Interviewer: The target is a peptidase M23 domain-containing protein from Leucobacter, possibly just one domain of it: MLLSLVSRAGSVWSVGLEPGTPTLPPADSPYWLPPLGTPLEVSGPYRPPPTPYASGHRGIDLPAAPGELVHAPVGGVVSFVGQVADRHVLSVRVDSRTVVSFEPIEQADAALTEGAQVLPRQPLGIVAEGGHCLDECLHLGVRVDDEYVNPLRYFLGKPVLLPW

The starting design is an 89-residue minibinder: QYSSAYNIAVQIALMYSKEEKEKVKKIAKAAKKAKSMEEARKLVFKEMKKQGIRVYSPELGVIIDDPENEGMNNFVDFLLYVYEYLEEQ

Predicted starting complex, target first:
């Protein structure tokens, strides 16, 4: 199956012709785990601003309501937790170049401060109020070398075009 | 306001180079002509051969290289979402 998005188990219109629905990736998969405990859904797509100060969307929005559990999609070290303007943000450094951030989120444990280690699937917190989500989403951003990137490349692989 | 499936397909399509997007659009156009999924698989396969390509699914770990291959239906669905996006540009 090329795209887990087409594994929409409840989508009668596109997959009712008997393709198998893939299960969530194994824990040792190269792909990150969906943070809300269900197959990944995207209500707000990545749309990077054309210039640093222009409007855009520097991550993806996942449908969610305040109170929903957020789990680490990958292991790492908490690199930031705190208030930014009108929302609370939690960031995890995955490796020397890569940081994943969640907002709005209230951390699950007071011990989840900068420097805390987290494991894949570990609870990070709950979806909170504030920011652009207006109680309808969780925003997930990824930076590589301090530049925002399309987060979906960590959750899904694209179909690869190969020579015949 | 767009569905999750559409949003995800578009975001994946944006990972392609300009050249790759043109190839994908041609294959998606072939799928769009079909009146059934079975016909779509055959037309998609025919266009893939014309373009000189086959497709690797990293999620399934397989190469899609015939119309009855595992994952071809899901690839056809992806193509139909991608074509709609590209037509709206």
């Amino acid at each position: 199956m090329l795209l887990s998005l087409v594994s929409r188990a409840g989508s009668v219109w596109s997959v009712g012709l008997e393709p198998g629905t893939p299960t969530l990736p194994p824990a040792d998969s190269p792909y990150w785990l969906p943070p809300l405990g269900t197959p990944l859904e995207v209500s707000g797509p990545y749309r990077p601003p054309p210039t640093p100060y222009a409007s855009g969307h520097r991550g993806i929005d996942l449908p969610a309501a305040p109170g929903e559990l957020v789990h680490a999609p990958v292991g790492g070290v908490v690199s930031f937790v705190g208030q930014v303007a009108d929302r609370h943000v939690l960031s995890v450094r995955v490796d020397s170049r890569t940081v994943v951030s969640f907002e709005p989120i209230e951390q699950a444990d007071a011990a989840l401060t900068e420097g805390a280690q987290v494991l894949p699937r570990q609870p990070l917190g709950i979806v909170a109020e504030g920011g652009h989500c207006l109680d309808e989403c969780l925003h997930l951003g990824v930076r590589v070398d301090d530049e925002y990137v399309n987060p979906l490349r960590y959750f899904l692989g694209k179909p690869v075009l190969l020579p015949w | 306001q767009y569905s999750s499936a559409y949003n995800i397909a578009v975001q994946i399509a944006l990972m392609y180079s300009k050249e790759e997007k043109e190839k994908v659009k041609k294959i998606a156009k072939a799928a769009k002509k079909a009146k059934s999924m079975e016909e779509a698989r055959k037309l998609v396969f025919k266009e893939m051969k014309k373009q000189g390509i086959r497709v690797y699914s990293p999620e399934l770990g397989v190469i899609i290289d015939d119309p009855e291959n595992e994952g071809m239906n899901n690839f056809v669905d992806f193509l139909l979402y991608v074509y709609e996006y590209l037509e709206e540009q």

Where do they meet?

Designer: The binder's first helix lies against target residues E41 to Y46 and L152 to K158, while its first strand pairs with the target's tail, V160 to W164. Structures and outcomes alike are computed, with each effect judged by a prediction model's interface score and nothing measured in a lab. Each mutant is compared with the template, the best design so far.

Interviewer: What does I8->R/Y16->H do, in the binder's first helix and the following loop?

Designer: It is inferior by the score. In the template, I8 rests on target V42, while Y16 lies against target K158 and P159 and hydrogen-bonds to the P159 backbone. The mutant cannot be placed reliably. A charge beside valine or a smaller ring against proline could each be responsible.

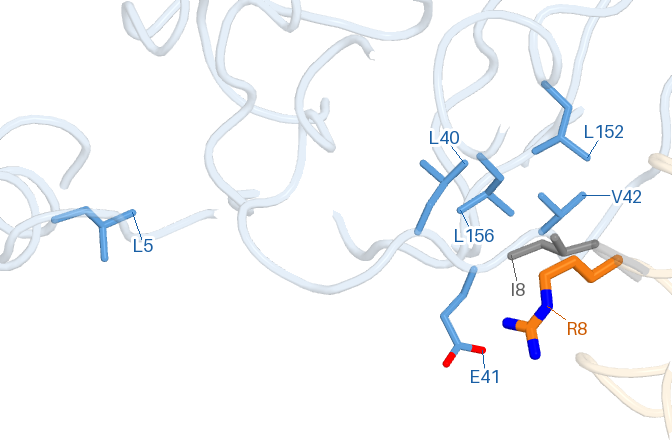
Binder I8->R near target V42, L152 and L156, with the old side chain gray, the new one orange and target residues blue. These views use one predicted model apiece and draw its polar contacts as dashes; the discussion ignores those that don't recur across predictions.

Interviewer: And I27->L/E59->Q, in the second helix and the loop after the first strand?

Designer: This is expected to be a stronger binder, and it becomes the template. Position 27 has no steady contact either way. E59 only grazed target L156, whereas Q59 packs against L156 and G157 and hydrogen-bonds to the G157 backbone as the binder shifts. An amide can donate a hydrogen bond where a carboxylate cannot, which may help, though the replacements come together.

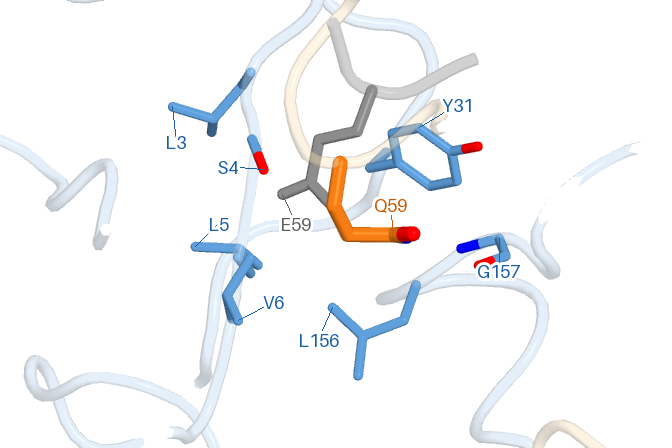
Binder E59->Q with target Y31, L156 and G157.

Interviewer: What about Y16->Q/E20->N, where that earlier loop leads into the second helix?

Designer: The prediction is a weaker binder, with no dependable pose. The replacements remove the ring lying on target K158 and P159 and shorten the side chain touching target L161. Lost packing is a plausible cause.

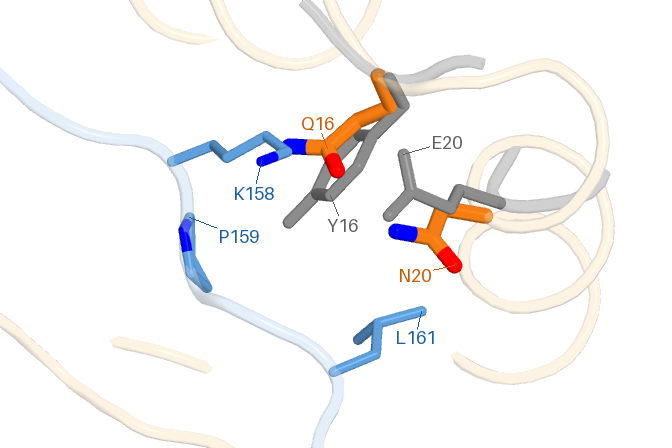
Binder Y16->Q/E20->N laid onto the template's pose, with target K158, P159 and L161.

Interviewer: How does L14->E/Q59->I fare?

Designer: By the score, it is inferior. Position 14, in the first helix, has no steady contact before or after. I59 reaches target P34, F155 and L156 and forms a backbone bond with L40, but the G157 bond is gone. The binder moves, and its N7 and Q11 leave target P45, so the new packing may come at the helix's expense.

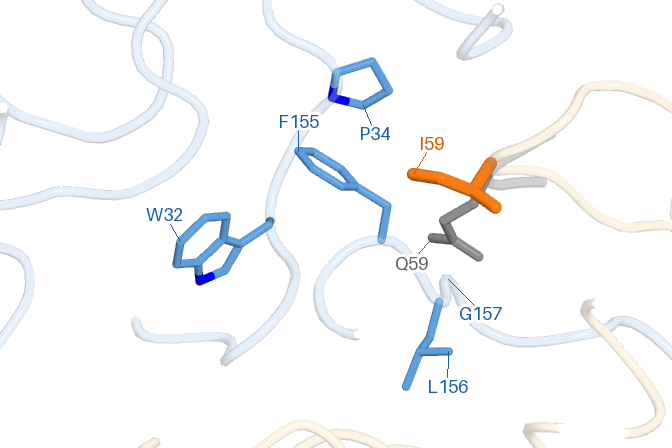
Binder Q59->I near target P34, F155 and L156, with the old binder laid onto the new pose.

Interviewer: And N7->F/L14->E, both in the first helix?

Designer: That mutant is superior by the score, and both replacements are kept. N7 touched target V42 and P45 and hydrogen-bonded to the V42 backbone; F7 lies against S43 and P45. E14 has no steady partner here. In the shifted pose, binder I8, Q59 and N74 gain target L156, W13 and V12, respectively. Aromatic rings stack well on proline, making F7 a likely but unproven contributor.

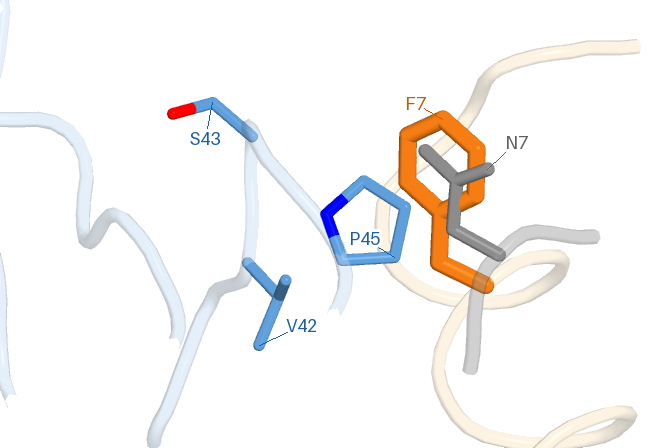
Binder N7->F with target V42, S43 and P45.

Interviewer: What happens with I53->L/D65->F, in the first strand and a later loop?

Designer: A much weaker binder is predicted. I53 packed against target L161 and L162, but leucine only brushes L162 and W164. D65 touched target W164, while phenylalanine finds no lasting partner. The pose moves and binder Q59 loses target W13 and G157. Placing a ring near tryptophan evidently doesn't guarantee stacking.

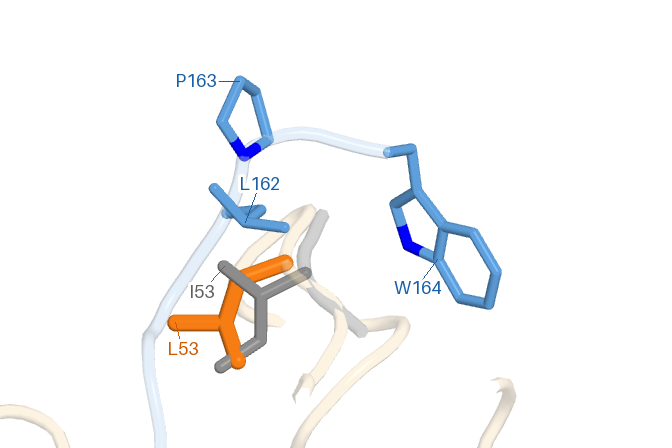
Binder I53->L near target L162, P163 and W164, with the old binder laid onto the new pose.

Interviewer: And A9->L/K49->V, in the first and third helices?

Designer: It is far inferior by the score. Binder A9 sat against target W13, and K49 against target W164; the mutant has no trustworthy placement. Leucine might crowd one tryptophan, or valine fall short of the other.

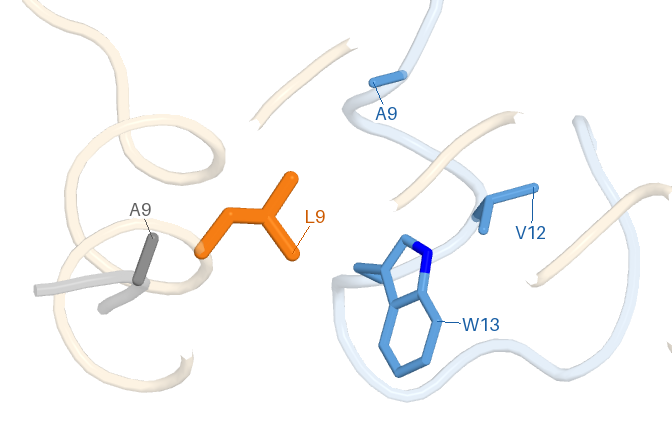
Binder A9->L with the target's A9, V12 and W13.

Interviewer: What of A5->T/Y56->A, in the first helix and first strand?

Designer: This is expected to be a far weaker binder. Binder A5 scarcely reached the target, while T5 packs against target A9 and W13. A56 keeps the backbone bond to target V160 and the contact with L162, but loses tyrosine's packing on V160. Binder I8 also loses target L156. The ring may be valuable as cover for the nonpolar tail, although its effect isn't isolated.

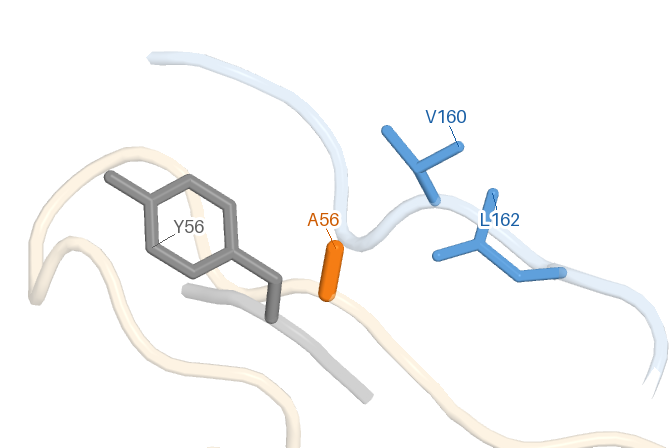
Binder Y56->A with target V160 and L162.

Interviewer: What does Q59->E do alone?

Designer: It leaves the design far inferior by the score. Q59 lay against target W13, L156 and G157, whereas glutamate merely skims S11, W13 and S14 in a shifted pose. The side chains are similar in size, so this patch seems to prefer a neutral amide to a negative charge.

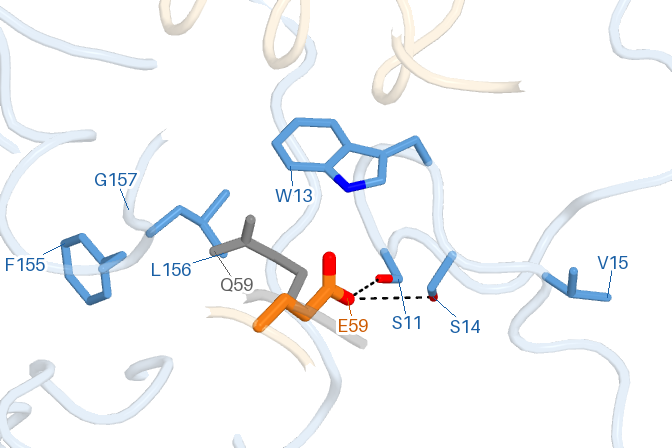
Binder Q59->E with target S11, W13, S14, L156 and G157.

Interviewer: And Q11->G, in the first helix?

Designer: A much stronger binder is expected, and this becomes the template. Q11 hydrogen-bonded to target N150 and the Y46 backbone and touched L152; glycine hardly meets the target. However, binder E14 now bonds to N150, and M15 settles against target L152 and K158, though binder A9 loses W13. Glycine usually destabilizes helices, but removing this side chain may let its neighbours fit better.

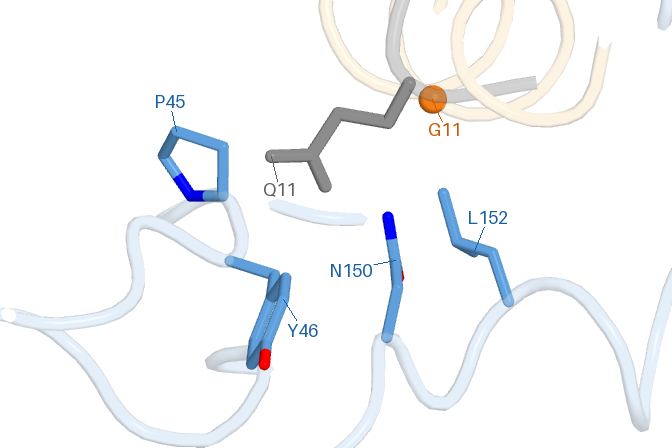
Binder Q11->G with target P45, Y46, N150 and L152.

Interviewer: How about E14->K/D65->N?

Designer: The score rates it far inferior. K14 loses the hydrogen bond to target N150, N65 still touches target W164, and the pose shifts. Lysine's side chain cannot accept a hydrogen bond as glutamate's does, which could explain it, but the charge lost at 65 may matter too.

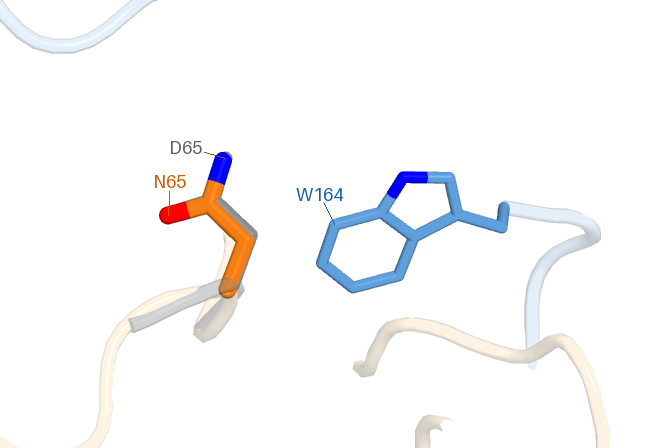
Binder D65->N beside target W164, with the old binder laid onto the new pose.

Interviewer: And Y56->S/Q59->I?

Designer: It is predicted to be a weaker binder. S56 retains the backbone pairing and touches target L162, but no longer covers V160. I59 meets target W13 and L156 without glutamine's bond to G157. Both losses echo earlier mutants, and either could account for the result.

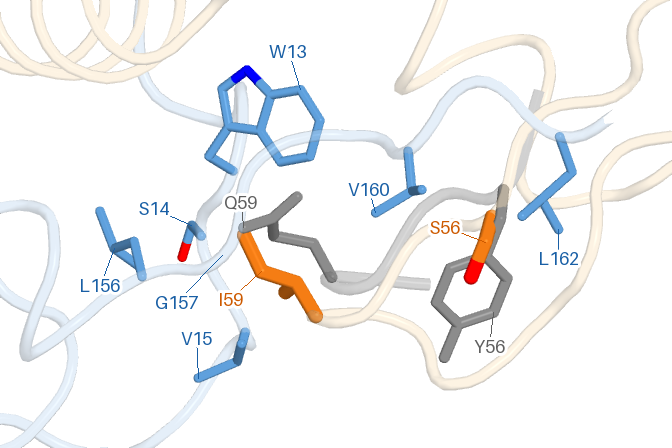
Binder Y56->S/Q59->I with target W13, L156, G157, V160 and L162.

Interviewer: What comes of K23->F/N74->A, in the second and fourth helices?

Designer: That pair is inferior by the score. Position 23 touches target L161 with either side chain, and A74 grazes target W13 where N74 had no steady contact. These local contacts explain little, but the binder shifts and its E14 loses the bond to target N150, which may be the cost.

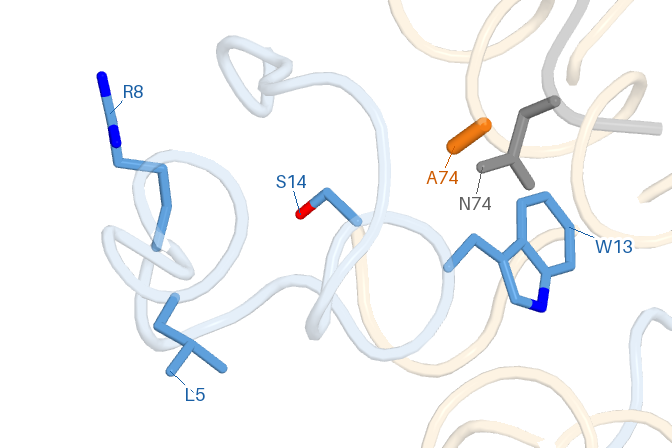
Binder N74->A with target L5, R8, W13 and S14.

Interviewer: And E70->P/L80->K, both in the fourth helix?

Designer: The score is about level, so the template stays. Position 70 has no steady contact in either form. K80 gives up leucine's contact with target M1 and the pose moves, suggesting that this contact contributes little.

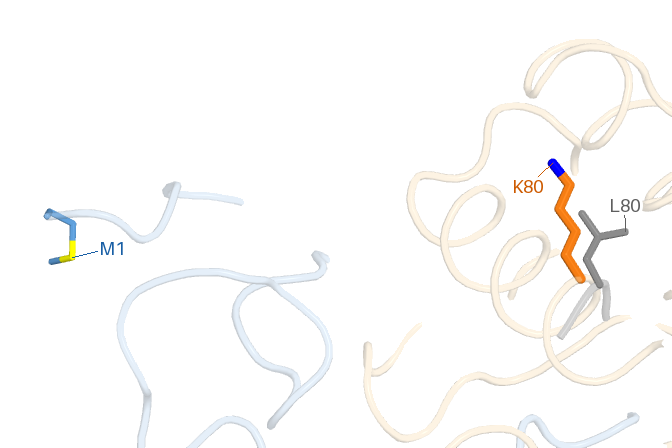
Binder L80->K with target M1.

Interviewer: What about the binder's S4->F, early in the first helix?

Designer: It is expected to be a much weaker binder. Serine fitted against target E41 and hydrogen-bonded to the V42 backbone; with phenylalanine, no reliable pose emerges. The ring has no hydroxyl and is probably too bulky so close to the target's backbone.

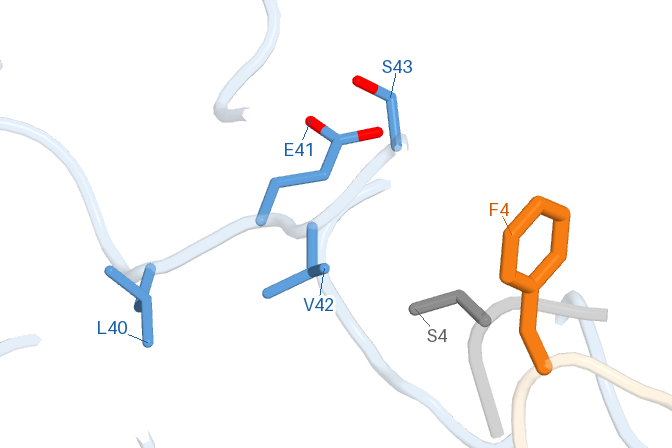
Binder S4->F with target L40, E41, V42 and S43.

Interviewer: How does I53->L/L80->R compare?

Designer: It is roughly equal by the score and isn't kept. L53 only lightly touches target L161, L162 and W164, and R80 loses target M1. Leucine seems tolerable here, which points toward D65->F in the earlier pairing, although that template was different.

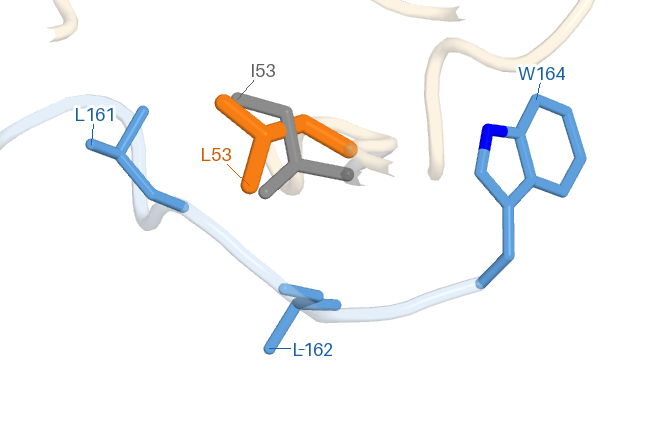
Binder I53->L with target L161, L162 and W164.

Interviewer: And S17->D, in the loop after the first helix?

Designer: Predicted binding is essentially unchanged, and the template stands. Neither residue makes a steady contact, so the added charge presumably lies too far from the target to matter.

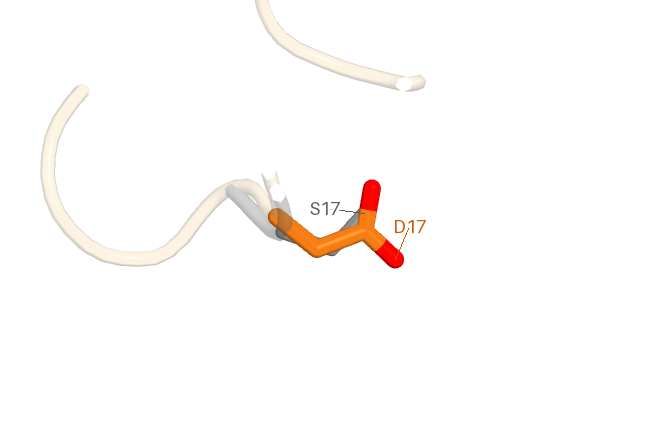
Binder S17->D, with no target residue close enough to be drawn.

Interviewer: Which design is best overall?

Designer: The one carrying N7->F/Q11->G/L14->E/I27->L/E59->Q. It is far superior to the start by the score, and its interface is predicted with confidence: QYSSAYFIAVGIAEMYSKEEKEKVKKLAKAAKKAKSMEEARKLVFKEMKKQGIRVYSPQLGVIIDDPENEGMNNFVDFLLYVYEYLEEQ

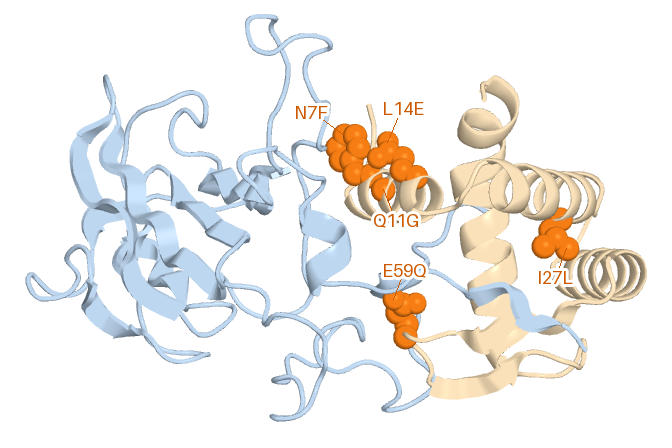
The whole final complex, with the target pale blue, the binder pale orange and side chains that differ from the start as orange spheres.

Interviewer: What does this target want from a binder?

Designer: The predictions favor a closely fitting helix and a strand paired with the target's tail. Along the helix, that means a small hydrogen-bonding serine at 4, an aromatic ring at 7 against target P45, and nonpolar side chains at 8, 12 and 15. Glycine is preferred to glutamine at 11, alongside a glutamate at 14 that can bond to target N150.

At the tail, binder G52, R54 and Y56 make backbone bonds to target W164, L162 and V160. Binder Y16, F75 and F78 surround target P159, Y56 covers V160, and F45 and D65 meet W164. At 59, the predictions favor neutral glutamine, touching target W13 and bonding to the G157 backbone.

The clearest things to avoid are a bulky ring at 4 and a negative charge at 59. Paired replacements also caution, less decisively, against removing tyrosine at 16 or 56, putting positive charge at 8 or 14, using isoleucine at 59, or replacing D65. Binder positions 17, 70 and 80 appear tolerant of the replacements tried.